# Nanobody design against a Streptomyces peptidase

The nanobody covers a patch of the peptidase where strands meet several loops, a surface of exposed backbone and polar, charged and hydrophobic side chains. The target, a Streptomyces peptidase, may be represented here by a single domain. All structures and effects on binding come from computation, and none has been measured.

Target sequence: MTYYAIAPGHQVNVRRGPSTDSELVKVLPQGSSVPIRCQSRGETVSGPCGTTDIWDCIAPGQYVSDAYVKTGSSDFVAARCSG

Starting nanobody: QVQLVESGGGLVQAGDSLRLSCAASGRTLSIAAVAWFRQAPGKEREFVAAILWFPETTYYADSVRGRFTISKDNAKNTVNLRMNSLKSEDTAIYYCAALAGDGTGSDFPAEDMNYWGQGTQVTVSS

Computed backbone of the complex, before any changes:
């Protein structure tokens, strides 16, 4: 399973859904890496990896804005989430 | 858009305490951190203190550590800066700034801040 680094020097919120007004589940500390199970569109967020409406599902009910995930792409790198 | 309004500035004596407040209004749902900056005449704006929205981790410039305390009140969407043991060197315009997003780094460059208040003057006389 491919893991992607969170932007160097950054911590990032993990949300219940693909928006910043979704419940905060936890905070990933600096130096974290995540798998991407699927991706969905949601709230537009600006971050160190760009401005994007793409959110990464890293586990069931756990979403991170792609603006903080170093995928090497501004587009989808995994299948869209079913839903 | 987010609007930030500072209050609580004024003229005080060295050794006094003062409490600044930063009231946020508008679209505050994606604020990741709030920071205070200050600018003395003829100097560049400098970082004073910051608070992350969650967890409520705080950061301080070395020149104010132990004297200033930053805190937030989620119910009122305000961030407060309690300034104790004020010195003449603390004289400046104090600015509240907000960082939008869903994550933060460990520093707070002024150029990264998304929203700024208009500032409140703090003058410390000896």
């Amino acid at each position: 399973m491919t893991y992607y680094a969170i932007a160097p020097g950054h911590q990032v919120n993990v949300r219940r859904g693909p928006s910043t007004d979704s419940e905060l589940v936890k905070v990933l500390p600096q130096g974290s890496s995540v798998p991407i199970r699927c991706q969905s569109r949601g709230e537009t967020v600006s971050g160190p990896c760009g401005t994007t409406d793409i959110w990464d599902c890293i586990a069931p009910g756990q979403y991170v804005s792609d603006a903080y995930v170093k995928t090497g792409s501004s587009d989808f790198v995994a299948a869209r989430c079913s839903g | 858009q987010v609007q930030l309004v500072e209050s609580g500035g004024g003229l005080v004596q060295a050794g006094d305490s003062l409490r600044l407040s930063c009231a946020a209004s508008g679209r505050t749902l994606s604020i990741a951190a709030v920071a205070w900056f200050r600018q003395a005449p003829g100097k560049e704006r400098e970082f004073v203190a910051a608070i992350l929205w969650f967890p409520e981790t705080t950061y301080y410039a070395d020149s104010v550590r132990g004297r200033f305390t930053i805190s937030k009140d989620n119910a009122k969407n305000t961030v407060n800066l309690r300034m104790n043991s004020l010195k003449s060197e603390d004289t400046a315009i104090y600015y509240c700034a907000a960082l939008a997003g869903d994550g933060t780094g460990s520093d707070f460059p002024a150029e990264d801040m998304n929203y700024w208040g208009q500032g409140t003057q703090v003058t410390v006389s000896s």

Numbering is sequential along each chain and follows no antibody scheme. Substitutions are always in the nanobody, and each trial is compared with the working design, the best one so far.

At the start, CDR3 makes the polar contacts. Its Asp102 forms a salt bridge with target Arg15 and hydrogen bonds with Asn13 and Tyr68, while Gly103 and Thr104 bond through their backbones to target Tyr68 and Gln11. The nanobody's Leu29, Phe54 and Pro55 rest against target Asp21, Leu24 and Val27, respectively.

## CDR3 and the CDR1 edge

In the first trial, G103D makes predicted affinity fall sharply. Gly103 bonds to target Tyr68 through its backbone, whereas the aspartate variant cannot be placed reliably on the target. There may be no room for a side chain here.

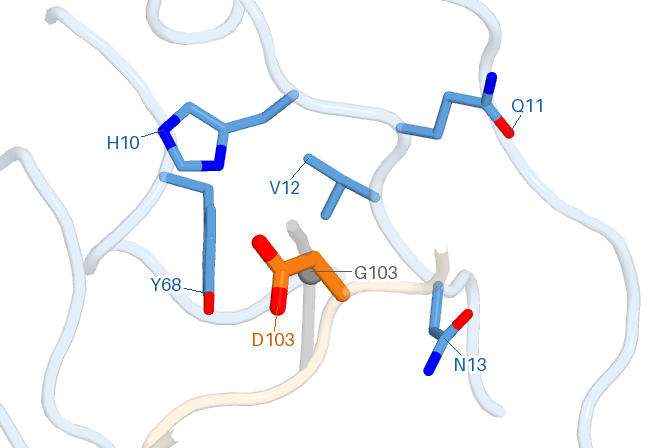
G103D near target Gln11, Asn13 and Tyr68, with old side chains in gray, new ones in orange and target residues in blue. Dashes in these pictures mark polar contacts in a single prediction; the discussion ignores those that don't recur across predictions.

S30D gives a poorer predicted binder. Ser30 in CDR1 only grazes target Thr20 and Glu43, and with aspartate the binding position becomes uncertain. Repulsion from Glu43 is a plausible cause.

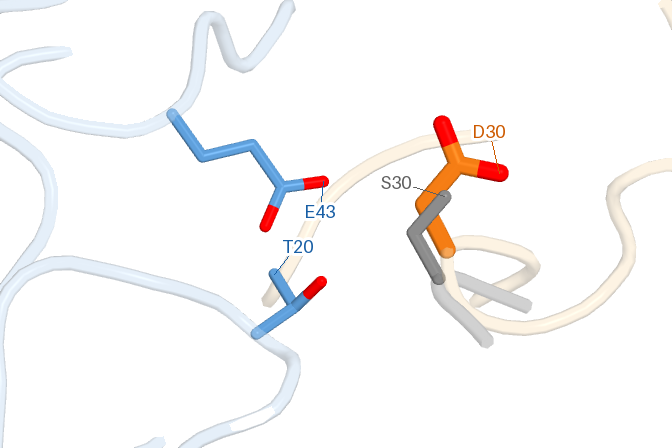
S30D beside target Thr20 and Glu43.

With G103L, predicted affinity falls steeply. Again no dependable complex emerges to replace the one in which Gly103 bonds to target Tyr68. Since charged and hydrophobic replacements fare alike, the position probably needs glycine's small size or backbone freedom.

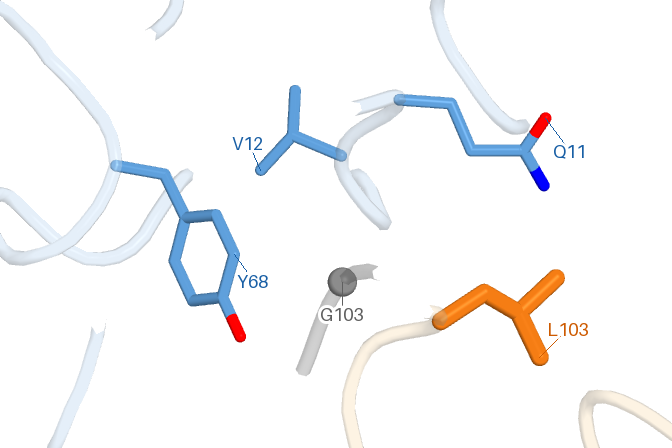
G103L near target Gln11, Val12 and Tyr68.

L29K/T104A is a far better predicted binder and becomes the working design. Leu29 packs against target Asp21, while lysine only brushes Arg15, Thr20 and Asp21, though its charge may suit the acidic neighbour. Ala104 keeps threonine's backbone bond to target Gln11. In CDR2, Leu52 now packs against that glutamine and the Phe54 backbone bonds to it, perhaps because alanine leaves more room. Neither substitution is tested alone, so the credit cannot be divided.

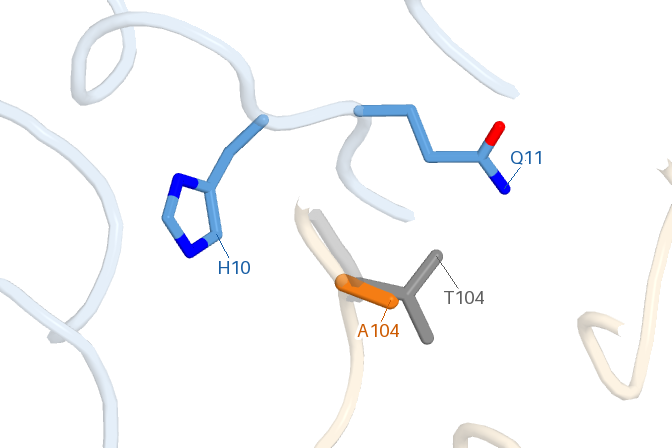
T104A beside target His10 and Gln11.

Predicted affinity falls a long way with G105S/S106T. The original residues lightly touch the target, Gly105 at Gly9 and His10, and Ser106 at Gly9 and Gln30. The variant has no trustworthy docked position. Both substitutions add bulk, which may crowd this target loop.

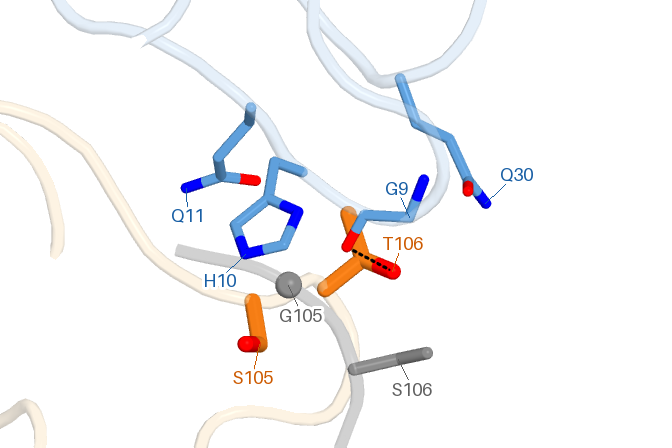
G105S/S106T near target Gly9, His10, Gln11 and Gln30.

## CDR2 and the surface around target Gln11

E56G raises predicted affinity and is carried forward. Neither glutamate nor glycine makes a lasting target contact, and the neighbouring Pro55 loses its packing against target Val27. The contacts do not explain the gain.

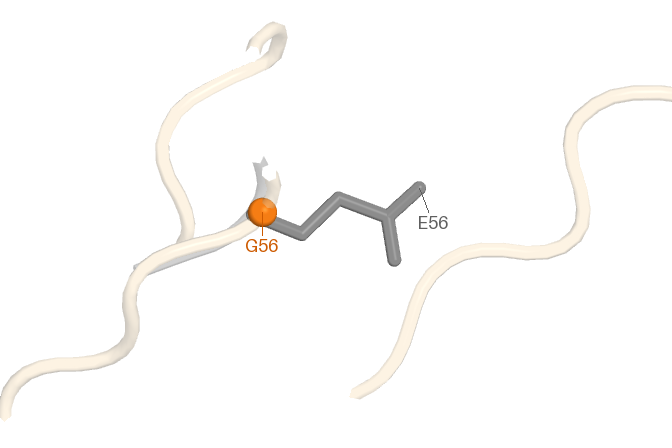
E56G, with no target residue close enough to be drawn.

F54W is a poorer predicted binder. Tryptophan keeps phenylalanine's backbone bond to target Gln11 and its packing against Leu24, and also reaches Val27. However, the nanobody's Asp102 loses a backbone hydrogen bond to target Asn13, so the larger ring may shift CDR3.

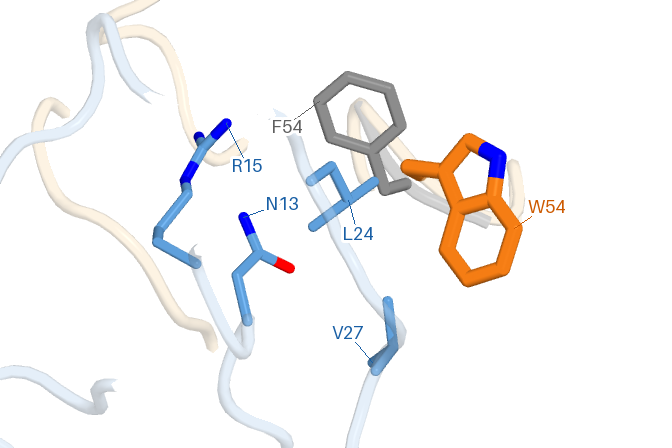
F54W among target Asn13, Arg15, Leu24 and Val27.

Predicted affinity also falls with A104V. Valine retains the backbone bond to target Gln11, but Asp102 in the same loop trades packing on target Thr20 for Tyr68 and loses a backbone bond to Asn13. The extra bulk seems to nudge CDR3 out of place.

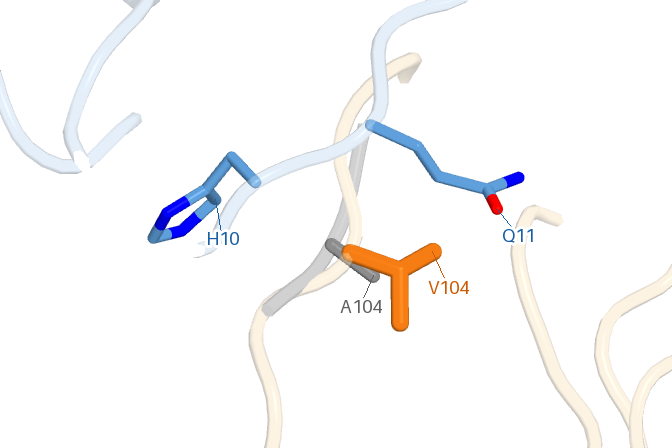
A104V beside target His10 and Gln11.

F54Y leaves predicted affinity about the same, and the working design keeps phenylalanine. Tyrosine makes the same contacts with target Gln11 and Leu24, and its hydroxyl finds no evident partner.

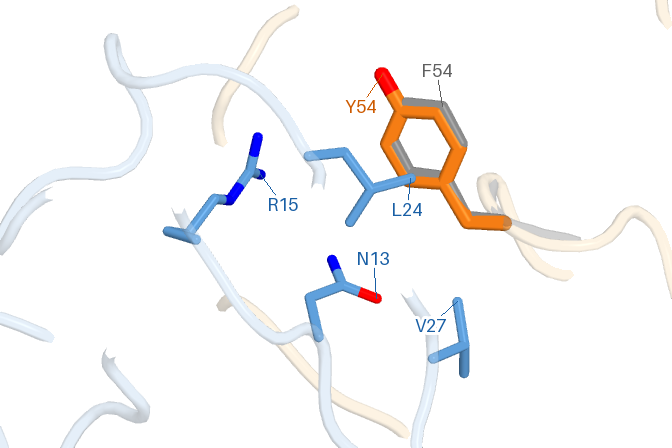
F54Y among target Asn13, Arg15, Leu24 and Val27.

## CDR3 from target Arg15 to His10

D102Q/A104V yields a much poorer predicted binder. Gln102 keeps the backbone pairing with target Asn13 and packs more widely, reaching Val45, Trp55 and Tyr68. Yet the salt bridge to Arg15 becomes a neutral hydrogen bond, and aspartate's other bonds to Asn13 and Tyr68 vanish. Val104 adds packing against target Gln11. Because A104V alone costs less, losing the aspartate probably contributes to the drop.

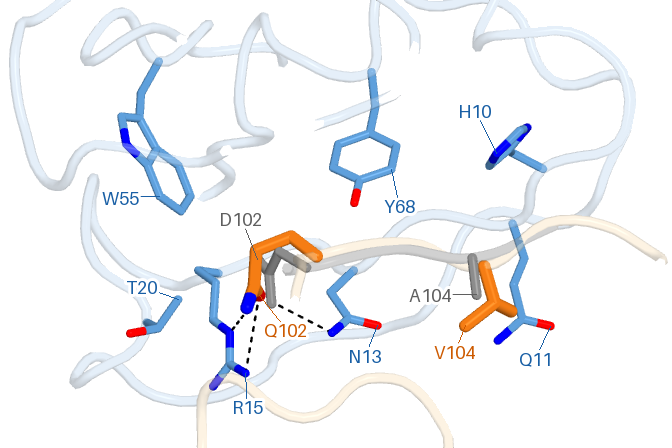
D102Q/A104V near target Gln11, Asn13, Arg15, Trp55 and Tyr68.

Under T57K/D102L, predicted affinity falls heavily. Thr57 only skims target Gln11, while Asp102 holds Asn13, Arg15 and Tyr68, and the variant has no reliably modelled complex. Leucine can form neither a salt bridge nor side-chain hydrogen bonds, making it the likelier cause, but the lysine may share the blame.

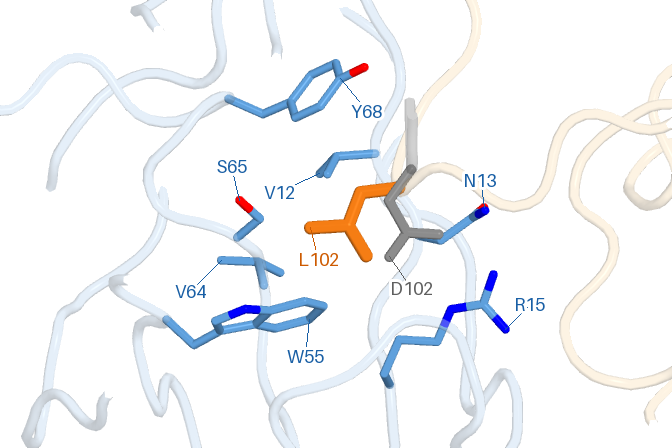
D102L among target Asn13, Arg15, Trp55 and Tyr68.

G105S alone lowers predicted affinity. Serine packs against target His10, which glycine merely grazes, but the nanobody's Leu52 loses its contact with target Gln11. Even a small side chain may prop the interface open. The loss is milder than with G105S/S106T, although the working design has changed in between.

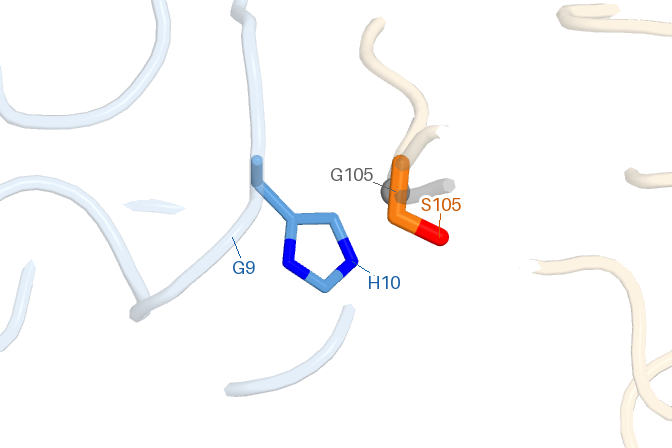
G105S beside target Gly9 and His10.

## The CDR2 tip and the CDR3 backbone

P55V is a better predicted binder and joins the working design. Proline by now only brushes target Gln11, whereas valine packs against Val27, a good hydrophobic match. The Phe54 backbone gives up its bond to target Gln11, but the nanobody gains hydrogen bonds from Thr57 to Gln11, Tyr59 to Gln30 and the Lys29 backbone to Arg15. Removing proline's rigid ring may let CDR2 settle closer.

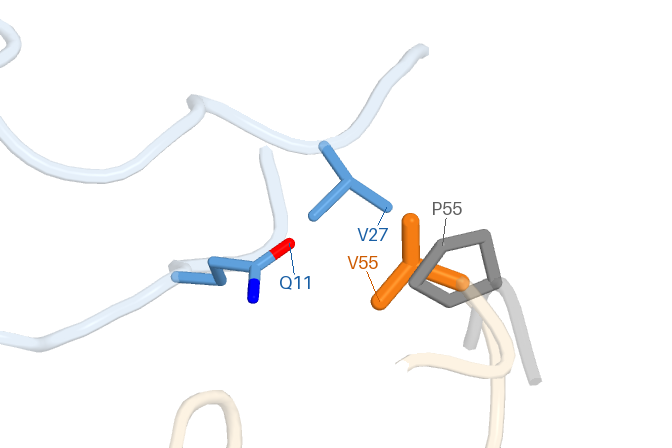
P55V near target Gln11 and Val27.

G105K sends predicted affinity far lower. In the working design, the Gly105 backbone now bonds to target His10, and lysine replaces that bond with packing against Gly9 and His10. The nanobody's Phe54 gains contact with target Arg15, but the new bonds from Lys29, Thr57 and Tyr59 disappear, suggesting that the whole nanobody is displaced.

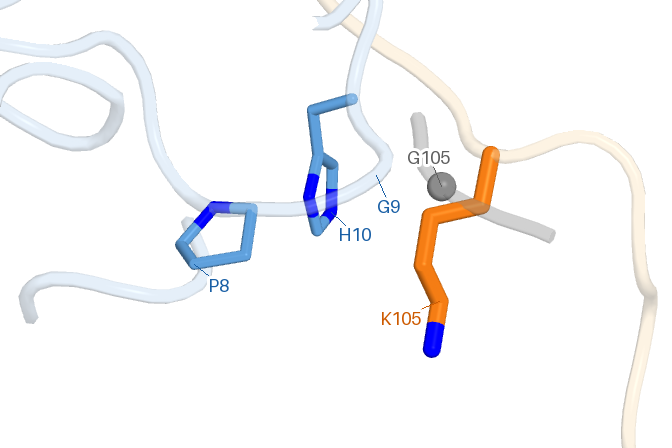
G105K beside target Pro8, Gly9 and His10.

A104N is a much poorer predicted binder. Asparagine keeps the backbone bond to target Gln11 and adds packing and another hydrogen bond there. The nanobody's Ser106 also pairs with the backbone of target Gly9, and Phe54 meets Arg15. In exchange, Leu52, Val55 and Lys29 lose their respective contacts with target Gln11, Val27 and Arg15. Local gains apparently come at the expense of the other loops.

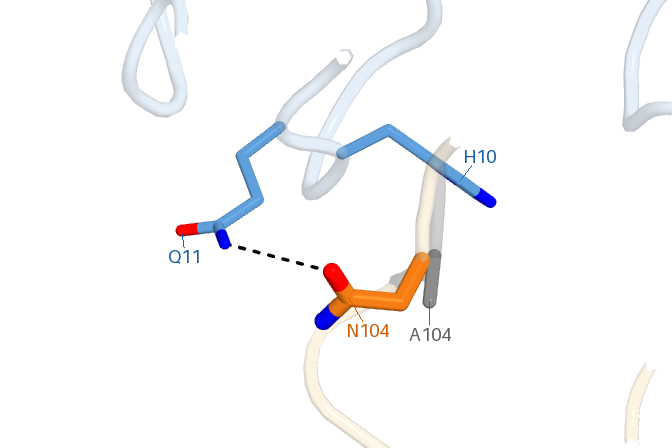
A104N beside target His10 and Gln11.

With G105A, predicted affinity falls markedly. Packing against target His10 replaces glycine's backbone bond, and Thr57 and Tyr59 lose their bonds to target Gln11 and Gln30. As with serine and lysine, the likely problem is having a side chain at all.

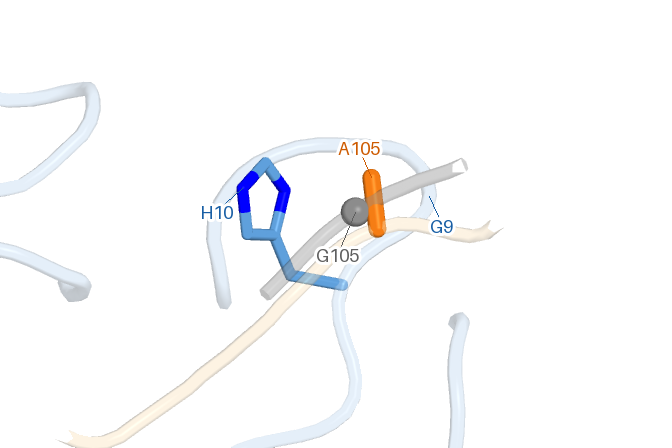
G105A beside target Gly9 and His10.

V55P/A104L produces a far poorer predicted binder. Proline loses valine's contact with target Val27, which the nanobody's Phe54 takes up. Leu104 keeps the backbone bond to target Gln11 and packs against it, but Leu52, Thr57 and Tyr59 lose their holds on target Gln11 and Gln30. Earlier trials cast suspicion on both proline at 55 and bulk at 104.

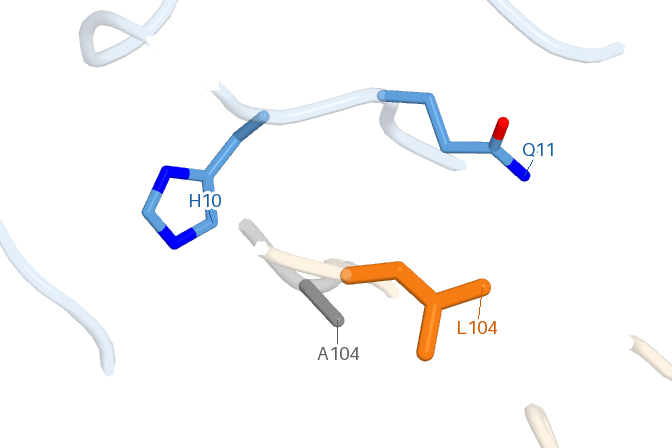
A104L beside target His10 and Gln11.

## The whole interface

The best design carries L29K/P55V/E56G/T104A. It is a far better predicted binder than the starting nanobody, and its interface is modelled with confidence.

Final nanobody: QVQLVESGGGLVQAGDSLRLSCAASGRTKSIAAVAWFRQAPGKEREFVAAILWFVGTTYYADSVRGRFTISKDNAKNTVNLRMNSLKSEDTAIYYCAALAGDGAGSDFPAEDMNYWGQGTQVTVSS

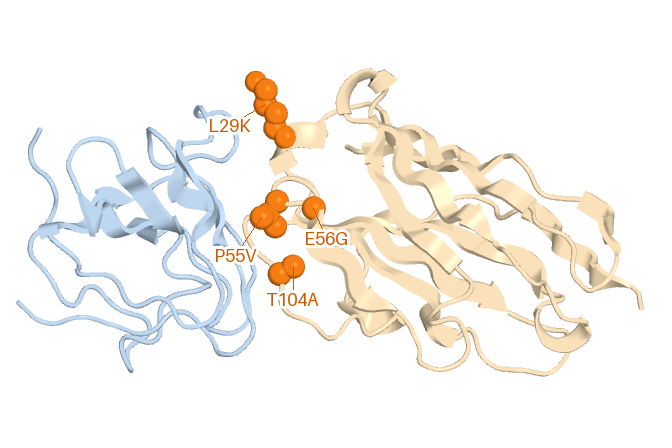
The final complex, with the target in pale blue, the nanobody in pale orange and side chains that differ from the start as orange spheres.

The predictions favor a compact CDR3 that lays its backbone against target His10, Gln11, Asn13 and Tyr68. This calls for glycine at 103 and 105, a small residue such as alanine at 104, and aspartate at 102 to pair with target Arg15.

In CDR2, they favor hydrophobic residues of moderate size: phenylalanine or tyrosine at 54 against target Leu24, and valine at 55 against Val27. Glycine is preferred to glutamate at 56. The nanobody's Leu52 and Thr57 hold target Gln11, and Tyr59 bonds to Gln30.

CDR1 faces acidic residues and appears to suit positive charge. Its unchanged Arg27 forms salt bridges with target Asp21 and Glu43 in the final model, while the Lys29 backbone bonds to Arg15.

The models argue against aspartate at 30, tryptophan at 54, loss of the charge at 102 and added bulk at 103 to 105, where extra local contact repeatedly comes with losses elsewhere in the interface.